An asparagine that offers a partner both its backbone and its side chain lay at the centre of the site studied here, on an ASCH domain-containing protein from Eubacteriales. Around it were several leucines in strands, a short polar loop and the acidic end of the chain.

The target sequence was: MLHEMRLKPDPFEGIEAGKKKIEFRLWDEKRRLIKPGDKILFTNTDTGQNILTYVVDIHKADSFVQLKEVLVKKNLIEENDFEPSTMLKYYSSEEEKEYGVVGVEIALLSD

The starting binder, a nanobody, was: QVQLVESGGGLVQPGRSLRLSCAASGYALRKYLVAWYRQAPGKQRELVASILNRALIEYADSVKGRFTISRDNGKNTVYLQMNSLKPEDTAVYYCNVGAGFYWGQGTQVTVSS

Here is the predicted structure of the unmutated complex.
């Protein structure tokens, strides 16, 4: 299944460079359709550029703080790779509590 | 600035072929999903075909087996080869870059006896 998601330039460039391997979102209705083996088309919100990725795995938690702890323990991210408080720019604490959260583990799918 | 130049439209008889081109300047099309859409009078715009790379090439069911989308990165151009044209293929064809980010002005394709 192909999913479409938008991404600001910095995280987009991180995926493009192979440095960003986890995309953080609410575990909302749209994200709950994403499964390992699916494809995600990311669009850079500033340039319109696209990259294609595939889903390696899905990591769920009750909060971004909890998700970070799980991912650091699994050696999928380092402590400095993600600061949960930055997600308040995008999601309220109420939404985080209502939906839970997800780390979508991705890899570039290139020619 | 993104600049798109569409070409290759025209008036042809049923059963004939046309090749549409979408050429860009000022940026590399290989970094973008490129799609052809079409819109007939009084109808909604519909996706015809799209290409990002070999892992993402899609066609509308109505054109499968007749139309082929391709990319020439050396010429920074995407093509739509339209074979076995039918009157129902009559429409303005638009090149779209970046999943809705940039649109060409359109090129008319008319298939008529």
């Amino acid at each position: 299944m192909l999913h479409e998601m938008r991404l600001k330039p910095d995280p987009f460039e991180g995926i493009e460079a192979g440095k960003k391997k986890i995309e953080f979102r609410l575990w909302d209705e749209k994200r709950r359709l994403i499964k390992p083996g699916d494809k995600i088309l990311f669009t850079n919100t500033d340039t319109g550029q696209n990259i294609l990725t595939y889903v390696v795995d899905i990591h769920k938690a009750d909060s971004f703080v909890q998700l970070k702890e799980v991912l650091v323990k699994k050696n999928l991210i380092e402590e400095n790779d993600f600061e949960p408080s930055t997600m308040l720019k995008y999601y309220s604490s109420e939404e985080e509590k209502e939906y839970g959260v997800v780390g979508v583990e991705i890899a570039l799918l290139s020619d | 600035q993104v600049q798109l130049v569409e070409s290759g439209g025209g008036l042809v008889q049923p059963g004939r072929s046309l090749r549409l081109s979408c050429a860009a300047s000022g940026y590399a099309l290989r970094k973008y999903l490129v799609a052809w859409y079409r819109q007939a009078p009084g109808k909604q715009r519909e996706l015809v075909a799209s290409i990002l790379n070999r892992a993402l090439i899609e066609y509308a069911d109505s054109v499968k087996g007749r139309f082929t989308i391709s990319r020439d990165n050396g010429k920074n151009t995407v093509y739509l080869q339209m074979n076995s044209l039918k009157p129902e293929d009559t429409a303005v064809y638009y090149c779209n870059v970046g999943a809705g980010f940039y649109w060409g002005q359109g090129t008319q394709v008319t298939v008529s006896s």

All structures and changes in binding described here were computational predictions rather than experimental observations. Residues are numbered sequentially along each chain, not by an antibody scheme.

In the starting model, Lys31 and Leu33 of the binder's CDR1 hydrogen-bonded through their backbones to that asparagine, target Asn50. Between them, Tyr32 lay against target Gly48 and Gln49 and bonded to the backbone of Thr47. CDR2 reached target Leu2, Lys39, Asn50, Leu52 and Asp111, while Phe101 of CDR3 covered target Thr43 and Thr45 to Gly48. Each round introduced swaps into the best binder so far, called the parent, and was judged against it.

Round 1 combined p.Leu33Glu in CDR1 with p.Ala99Val in CDR3 and gave a far poorer predicted binder. The variant could not be placed reliably on the target. Putting a charge where leucine had rested against target Asn50 may have been costly, although the swaps were not tested separately.

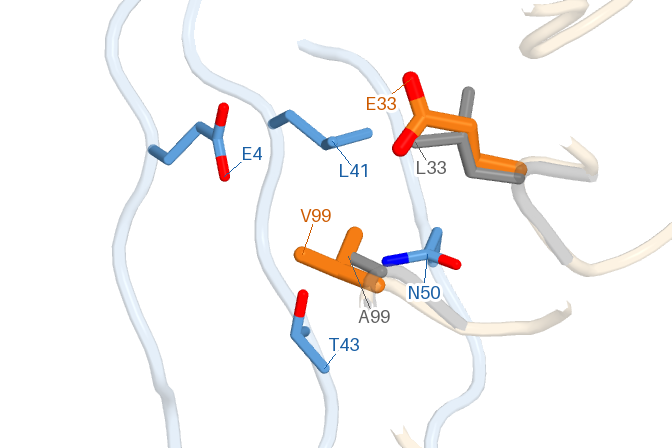
The swaps p.Leu33Glu and p.Ala99Val are overlaid on the parent's pose, with old side chains gray, new ones orange, and target Glu4, Leu41, Thr43 and Asn50 blue. Dashes in these pictures mark polar contacts in a single prediction; the text follows the consensus of the predictions, so the two can differ.

In round 2, p.Tyr32Thr, p.Asn53Asp and p.Tyr102Glu, one in each CDR, were predicted to impair binding. Thr32 hydrogen-bonded to target Gly48 and Asn50 but lacked the ring's packing. Asp53 lost asparagine's contact with target Asp111, plausibly through charge repulsion, and Glu102 made no lasting contact. New interactions between binder Tyr27 and target Gly48 apparently did not compensate.

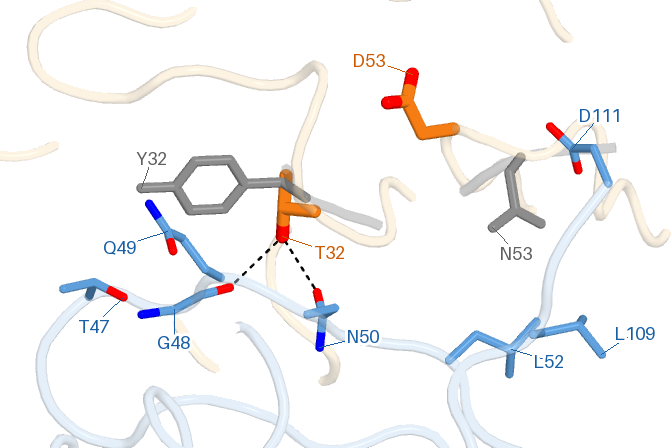
The swaps p.Tyr32Thr and p.Asn53Asp appear with target Thr47, Gly48, Asn50 and Asp111.

Round 3 introduced p.Tyr32Asn and p.Leu33Ser with p.Gly98His in CDR3, and the variant was predicted to bind much more weakly. No dependable complex emerged. Small polar residues probably stripped CDR1 of its packing along target Gly48 to Asn50, and histidine may have crowded the same stretch.

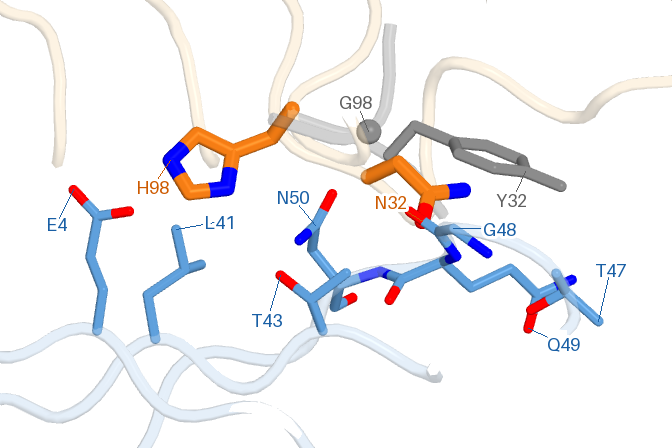
The swaps p.Tyr32Asn and p.Gly98His are overlaid on the parent's pose near target Thr43 and Thr47 to Asn50.

The CDR2 swaps of round 4, p.Ala55Gln and p.Glu58Met, were predicted to improve binding, and the variant became the parent. Gln55 kept the backbone hydrogen bond to target Lys39. Met58 reached target Leu2, whereas glutamate had made no stable contact. A flexible nonpolar side chain suits a leucine surface, which may explain the pair's gain.

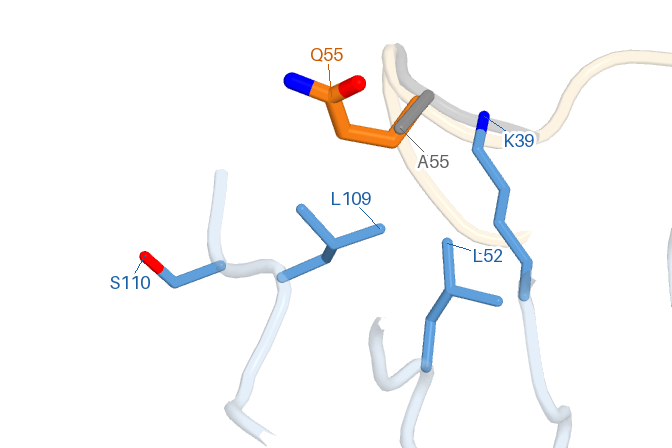
The swap p.Ala55Gln is shown with target Lys39, Leu52, Leu109 and Ser110.

Round 5 paired p.Leu33Ser with p.Asn53Tyr and was predicted to be strongly deleterious. The binding mode became uncertain. Serine may have been too small to replace leucine against target Asn50, or tyrosine too bulky beside target Asp111.

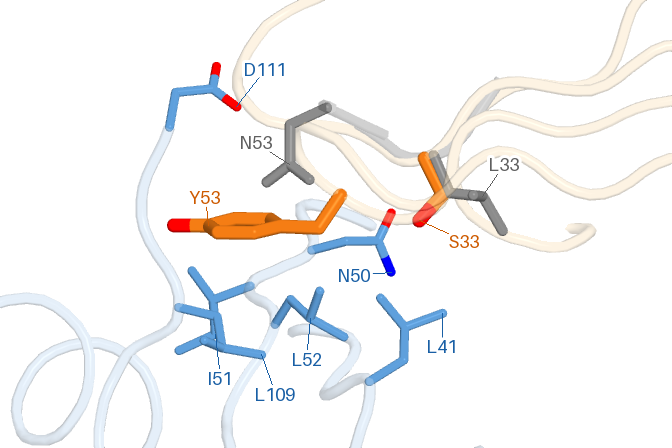
The swaps p.Asn53Tyr and p.Leu33Ser are overlaid on the parent's pose beside target Leu41, Asn50 and Asp111.

In round 6, p.Gly98Ile and p.Tyr102Trp produced a poorer predicted binder. Neither enlarged CDR3 side chain settled on the target. Despite new CDR2 contacts, binder Tyr32 lost its bond to target Thr47, and binder Leu33 and Phe101 lost some packing, suggesting that the added bulk shifted the interface.

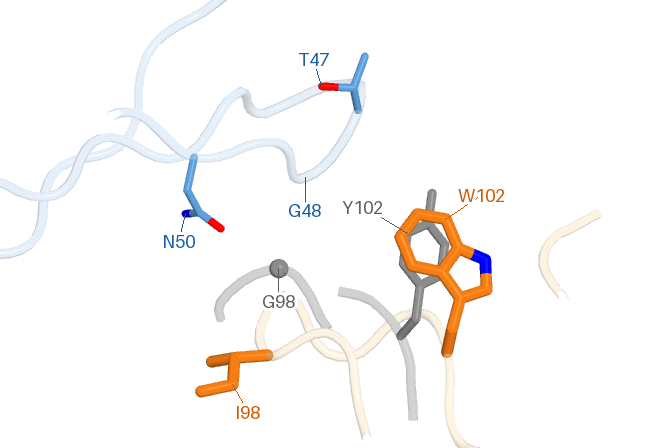
The swaps p.Gly98Ile and p.Tyr102Trp appear with target Thr47, Gly48 and Asn50.

Round 7 brought p.Arg54Tyr in CDR2 and p.Tyr102Leu in CDR3, which were predicted to impair binding. Tyr54 leaned against target Asp111 without the former backbone hydrogen bond, and a neutral ring probably suited this acidic terminus less than arginine did. Leu102 found no partner, while binder Phe101 withdrew from target Thr43 and Thr45.

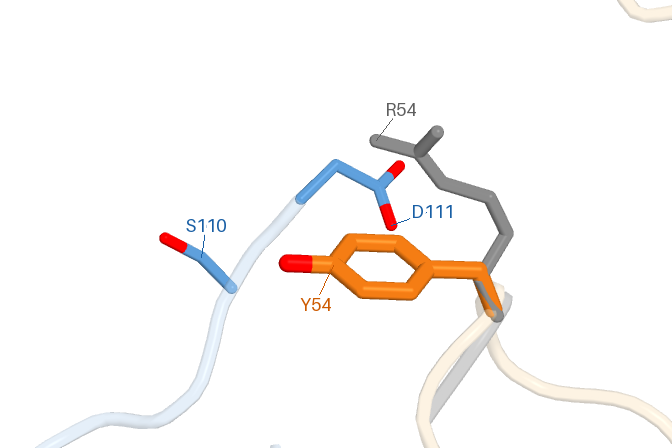
The swap p.Arg54Tyr is drawn beside target Ser110 and Asp111.

With p.Arg54Gly and p.Leu56Met, both in CDR2, the round 8 variant was predicted to bind far more weakly. Met56 preserved leucine's contacts with target Leu2 and Leu52. However, binder positions 53 and 54 both let go of target Asp111, and the bond to target Lys39 disappeared. Glycine's flexibility may have loosened the whole loop.

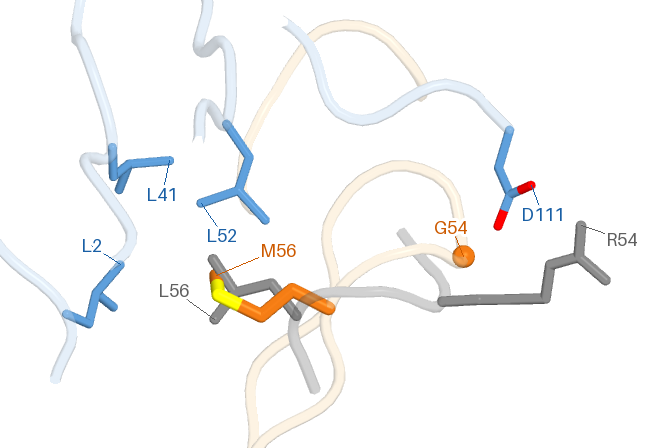
The swaps p.Leu56Met and p.Arg54Gly are shown with target Leu2, Leu41, Leu52 and Asp111.

Round 9 combined p.Val34Thr, p.Leu52Phe and p.Tyr102Asn, one per CDR, giving a better predicted binder that became the parent. Binder Leu52 had contacted only target Asn50 in the previous parent, but the larger Phe52 also reached target Leu52. Binder Leu33 and Leu56 now met target Leu41, although some packing against target Asn50, Thr43 and Thr45 was lost. As Thr34 and Asn102 made no lasting contact, fuller coverage of the leucine patch seemed the likeliest explanation.

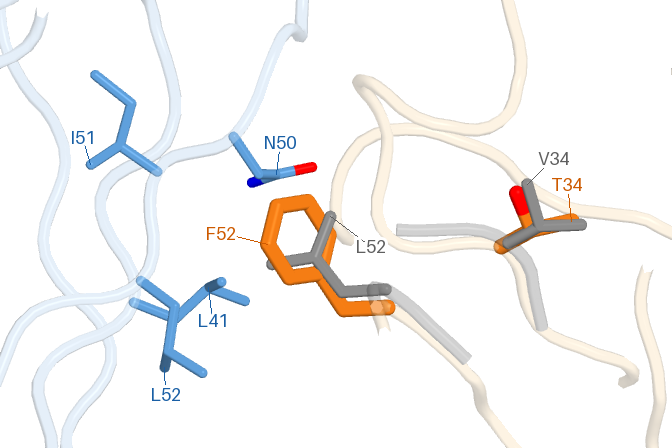
The swaps p.Leu52Phe and p.Val34Thr appear with target Leu41, Asn50, Ile51 and Leu52.

In round 10, p.Tyr32Thr and p.Phe101Asp were predicted to impair binding severely. No trustworthy arrangement of the complex was found. Both rings that had covered target Gly48 were gone, and the new aspartate may have been repelled by target Asp46.

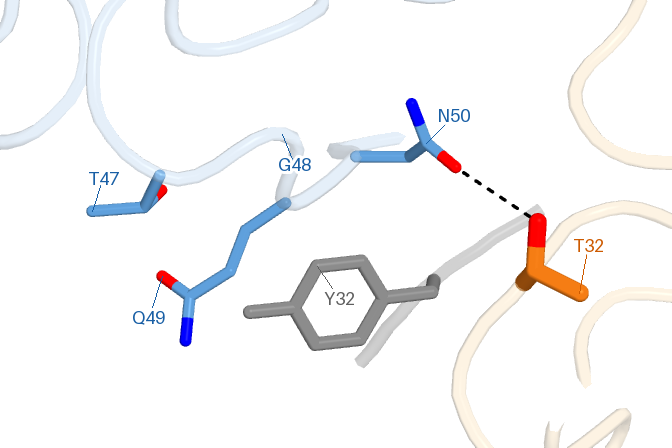
The swap p.Tyr32Thr is drawn with target Thr47 to Asn50.

Round 11, with p.Phe52Trp and p.Phe101Ser, yielded a much poorer predicted binder. Its position on the target was unresolved. Serine presumably could not cover target Asp46 to Gly48 as phenylalanine had, and tryptophan may have been oversized beside target Asn50 and Leu52.

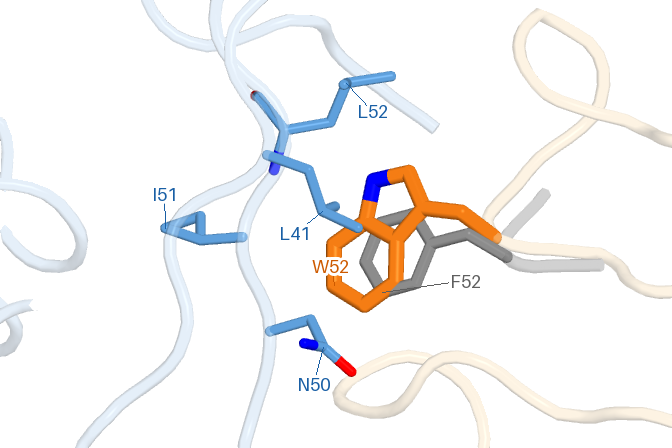
The swap p.Phe52Trp is shown beside target Leu41, Asn50, Ile51 and Leu52.

The CDR3 swaps of round 12, p.Gly98Glu, p.Ala99Gly and p.Phe101Tyr, were predicted to be deleterious. Glu98 sat near target Glu4, a probably unfavorable meeting of negative charges. Gly99 lost alanine's glancing contacts, and Tyr101 no longer held target Asp46 to Gly48, so an aromatic ring alone was not enough in this setting.

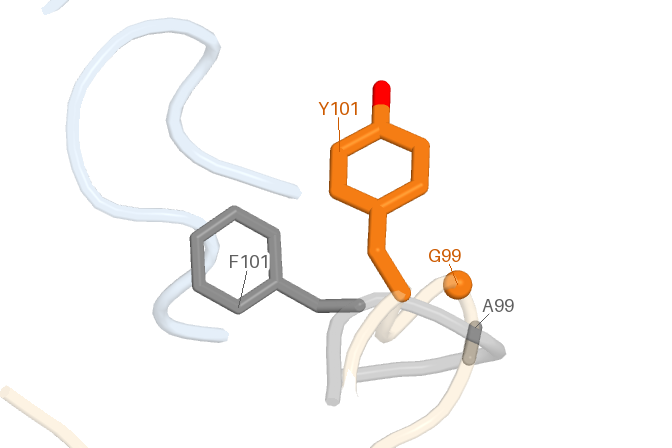
The swaps p.Phe101Tyr and p.Ala99Gly are shown with the parent overlaid on the variant's pose and no target residue near enough to draw.

Round 13 joined p.Ala28Asp in CDR1 to p.Ala99Val in CDR3, a pair predicted to be beneficial and carried forward. Val99 rested against target Glu4, which alanine had only grazed, while Asp28 made no stable contact. Valine's extra methyl groups may have filled a small gap. Its presence here also pointed to p.Leu33Glu as the likelier liability in round 1.

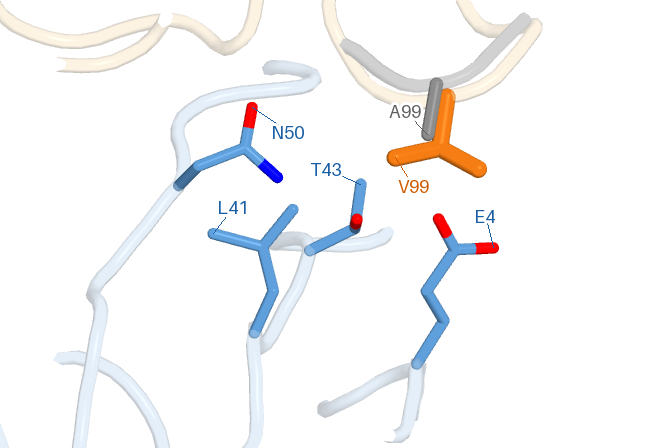
The swap p.Ala99Val appears with target Glu4, Leu41, Thr43 and Asn50.

After p.Tyr32His and p.Leu56Phe in round 14, the variant was predicted to bind more weakly. His32 retained tyrosine's packing but bonded to the backbone of target Gly48 instead of Thr47. Phe56 lost target Leu41, and the CDR2 hydrogen bonds to target Lys39 and Asp111 vanished, along with the salt bridge that binder Arg54 made to Asp111 in the parent. The rigid ring may have displaced that loop.

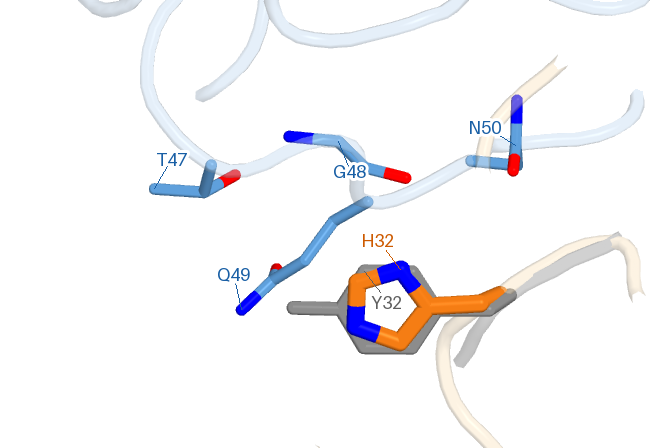
The swap p.Tyr32His is drawn beside target Thr47 to Asn50.

Round 15 tested the reversion p.Phe52Leu with p.Leu56Val, and these were predicted to impair binding greatly. Binder Leu52 only brushed the surface, and Val56 kept target Leu52 but lost Leu2 and Leu41. CDR2 also lost its hydrogen bonds to target Lys39 and Asp111, suggesting that nonpolar packing helped to position them.

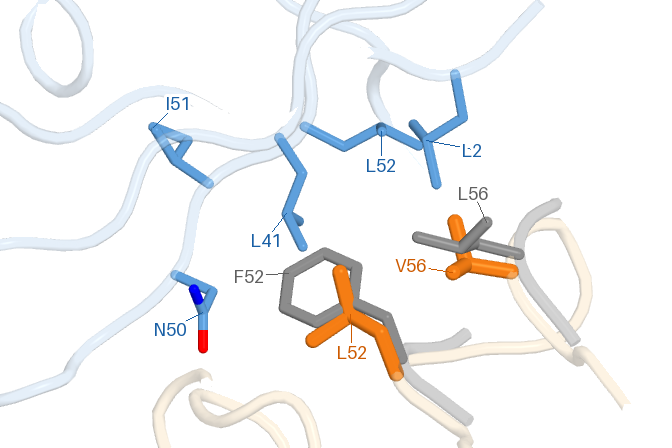
The swaps p.Leu56Val and p.Phe52Leu appear with target Leu2, Leu41, Asn50 and Leu52.

In round 16, p.Phe52Thr and p.Phe101Thr made a far poorer predicted binder. Modelling gave no convincing complex. Threonine was probably too small and polar to replace the rings against target Leu52 and Asp46 to Gly48, though their shares of the loss were unknown.

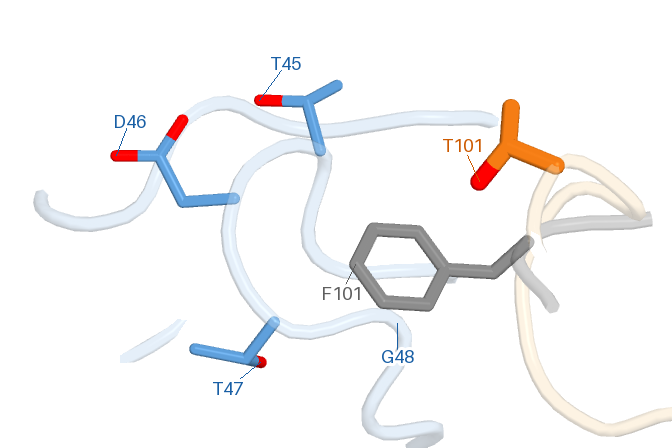
The swap p.Phe101Thr is overlaid on the parent's pose beside target Thr45 to Gly48.

Round 17 combined p.Tyr32Gln, p.Arg54Asn and p.Gly98Thr, which were predicted to be highly deleterious. Gln32 held only target Gly48, and Asn54 kept the backbone bond to target Asp111 but could not form the salt bridge. Thr98 merely skimmed target Asn50, while binder Phe101 left target Asp46 to Gly48, perhaps because replacing glycine reshaped CDR3.

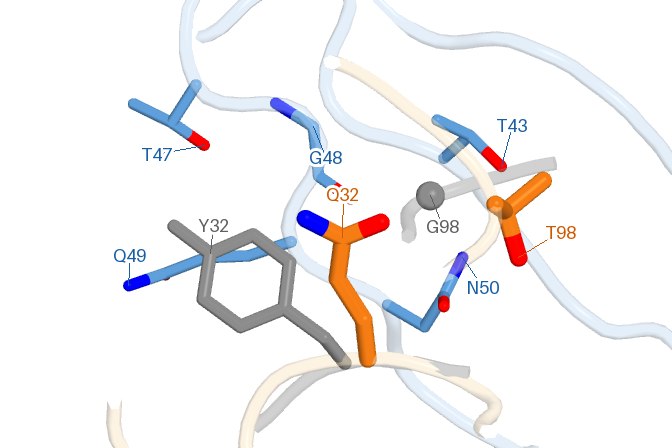
The swaps p.Tyr32Gln and p.Gly98Thr are shown with target Thr43 and Thr47 to Asn50.

The best design overall came from round 13 and carried p.Ala28Asp, p.Val34Thr, p.Leu52Phe, p.Ala55Gln, p.Glu58Met, p.Ala99Val and p.Tyr102Asn. It was predicted to bind far more tightly than the starting nanobody, through a confidently modelled interface. In that model, binder Gln55 also touched target Leu109, while Met58 had no persistent contact, leaving the source of the round 4 gain open.

Its sequence was: QVQLVESGGGLVQPGRSLRLSCAASGYDLRKYLTAWYRQAPGKQRELVASIFNRQLIMYADSVKGRFTISRDNGKNTVYLQMNSLKPEDTAVYYCNVGVGFNWGQGTQVTVSS

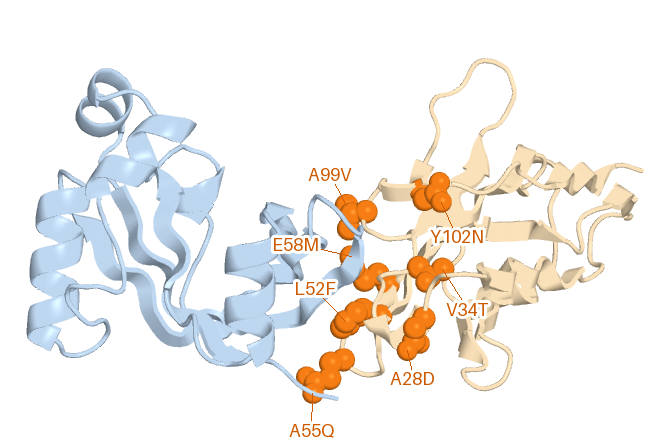
The final complex is shown with the target pale blue, the binder pale orange, and side chains that differ from the start as orange spheres.

Because swaps always came in groups, preferences at single positions remained inferences. The predictions favored a binder that bonded to target Asn50 through the backbones of Lys31 and Leu33, and covered the region around target Gly48 with the rings of Tyr32 and Phe101. The target's leucine patch was best matched by nonpolar binder residues of the appropriate size, namely Leu33, Phe52 and Leu56. At the edges, the models favored a positive Arg54 against target Asp111, a backbone bond from position 55 to target Lys39, and a compact Val99 against target Glu4. They disfavored small or polar replacements for the binder's rings and Leu33, any of the side chains tried in place of Gly98, and acidic residues facing target Glu4, Asp46 or Asp111.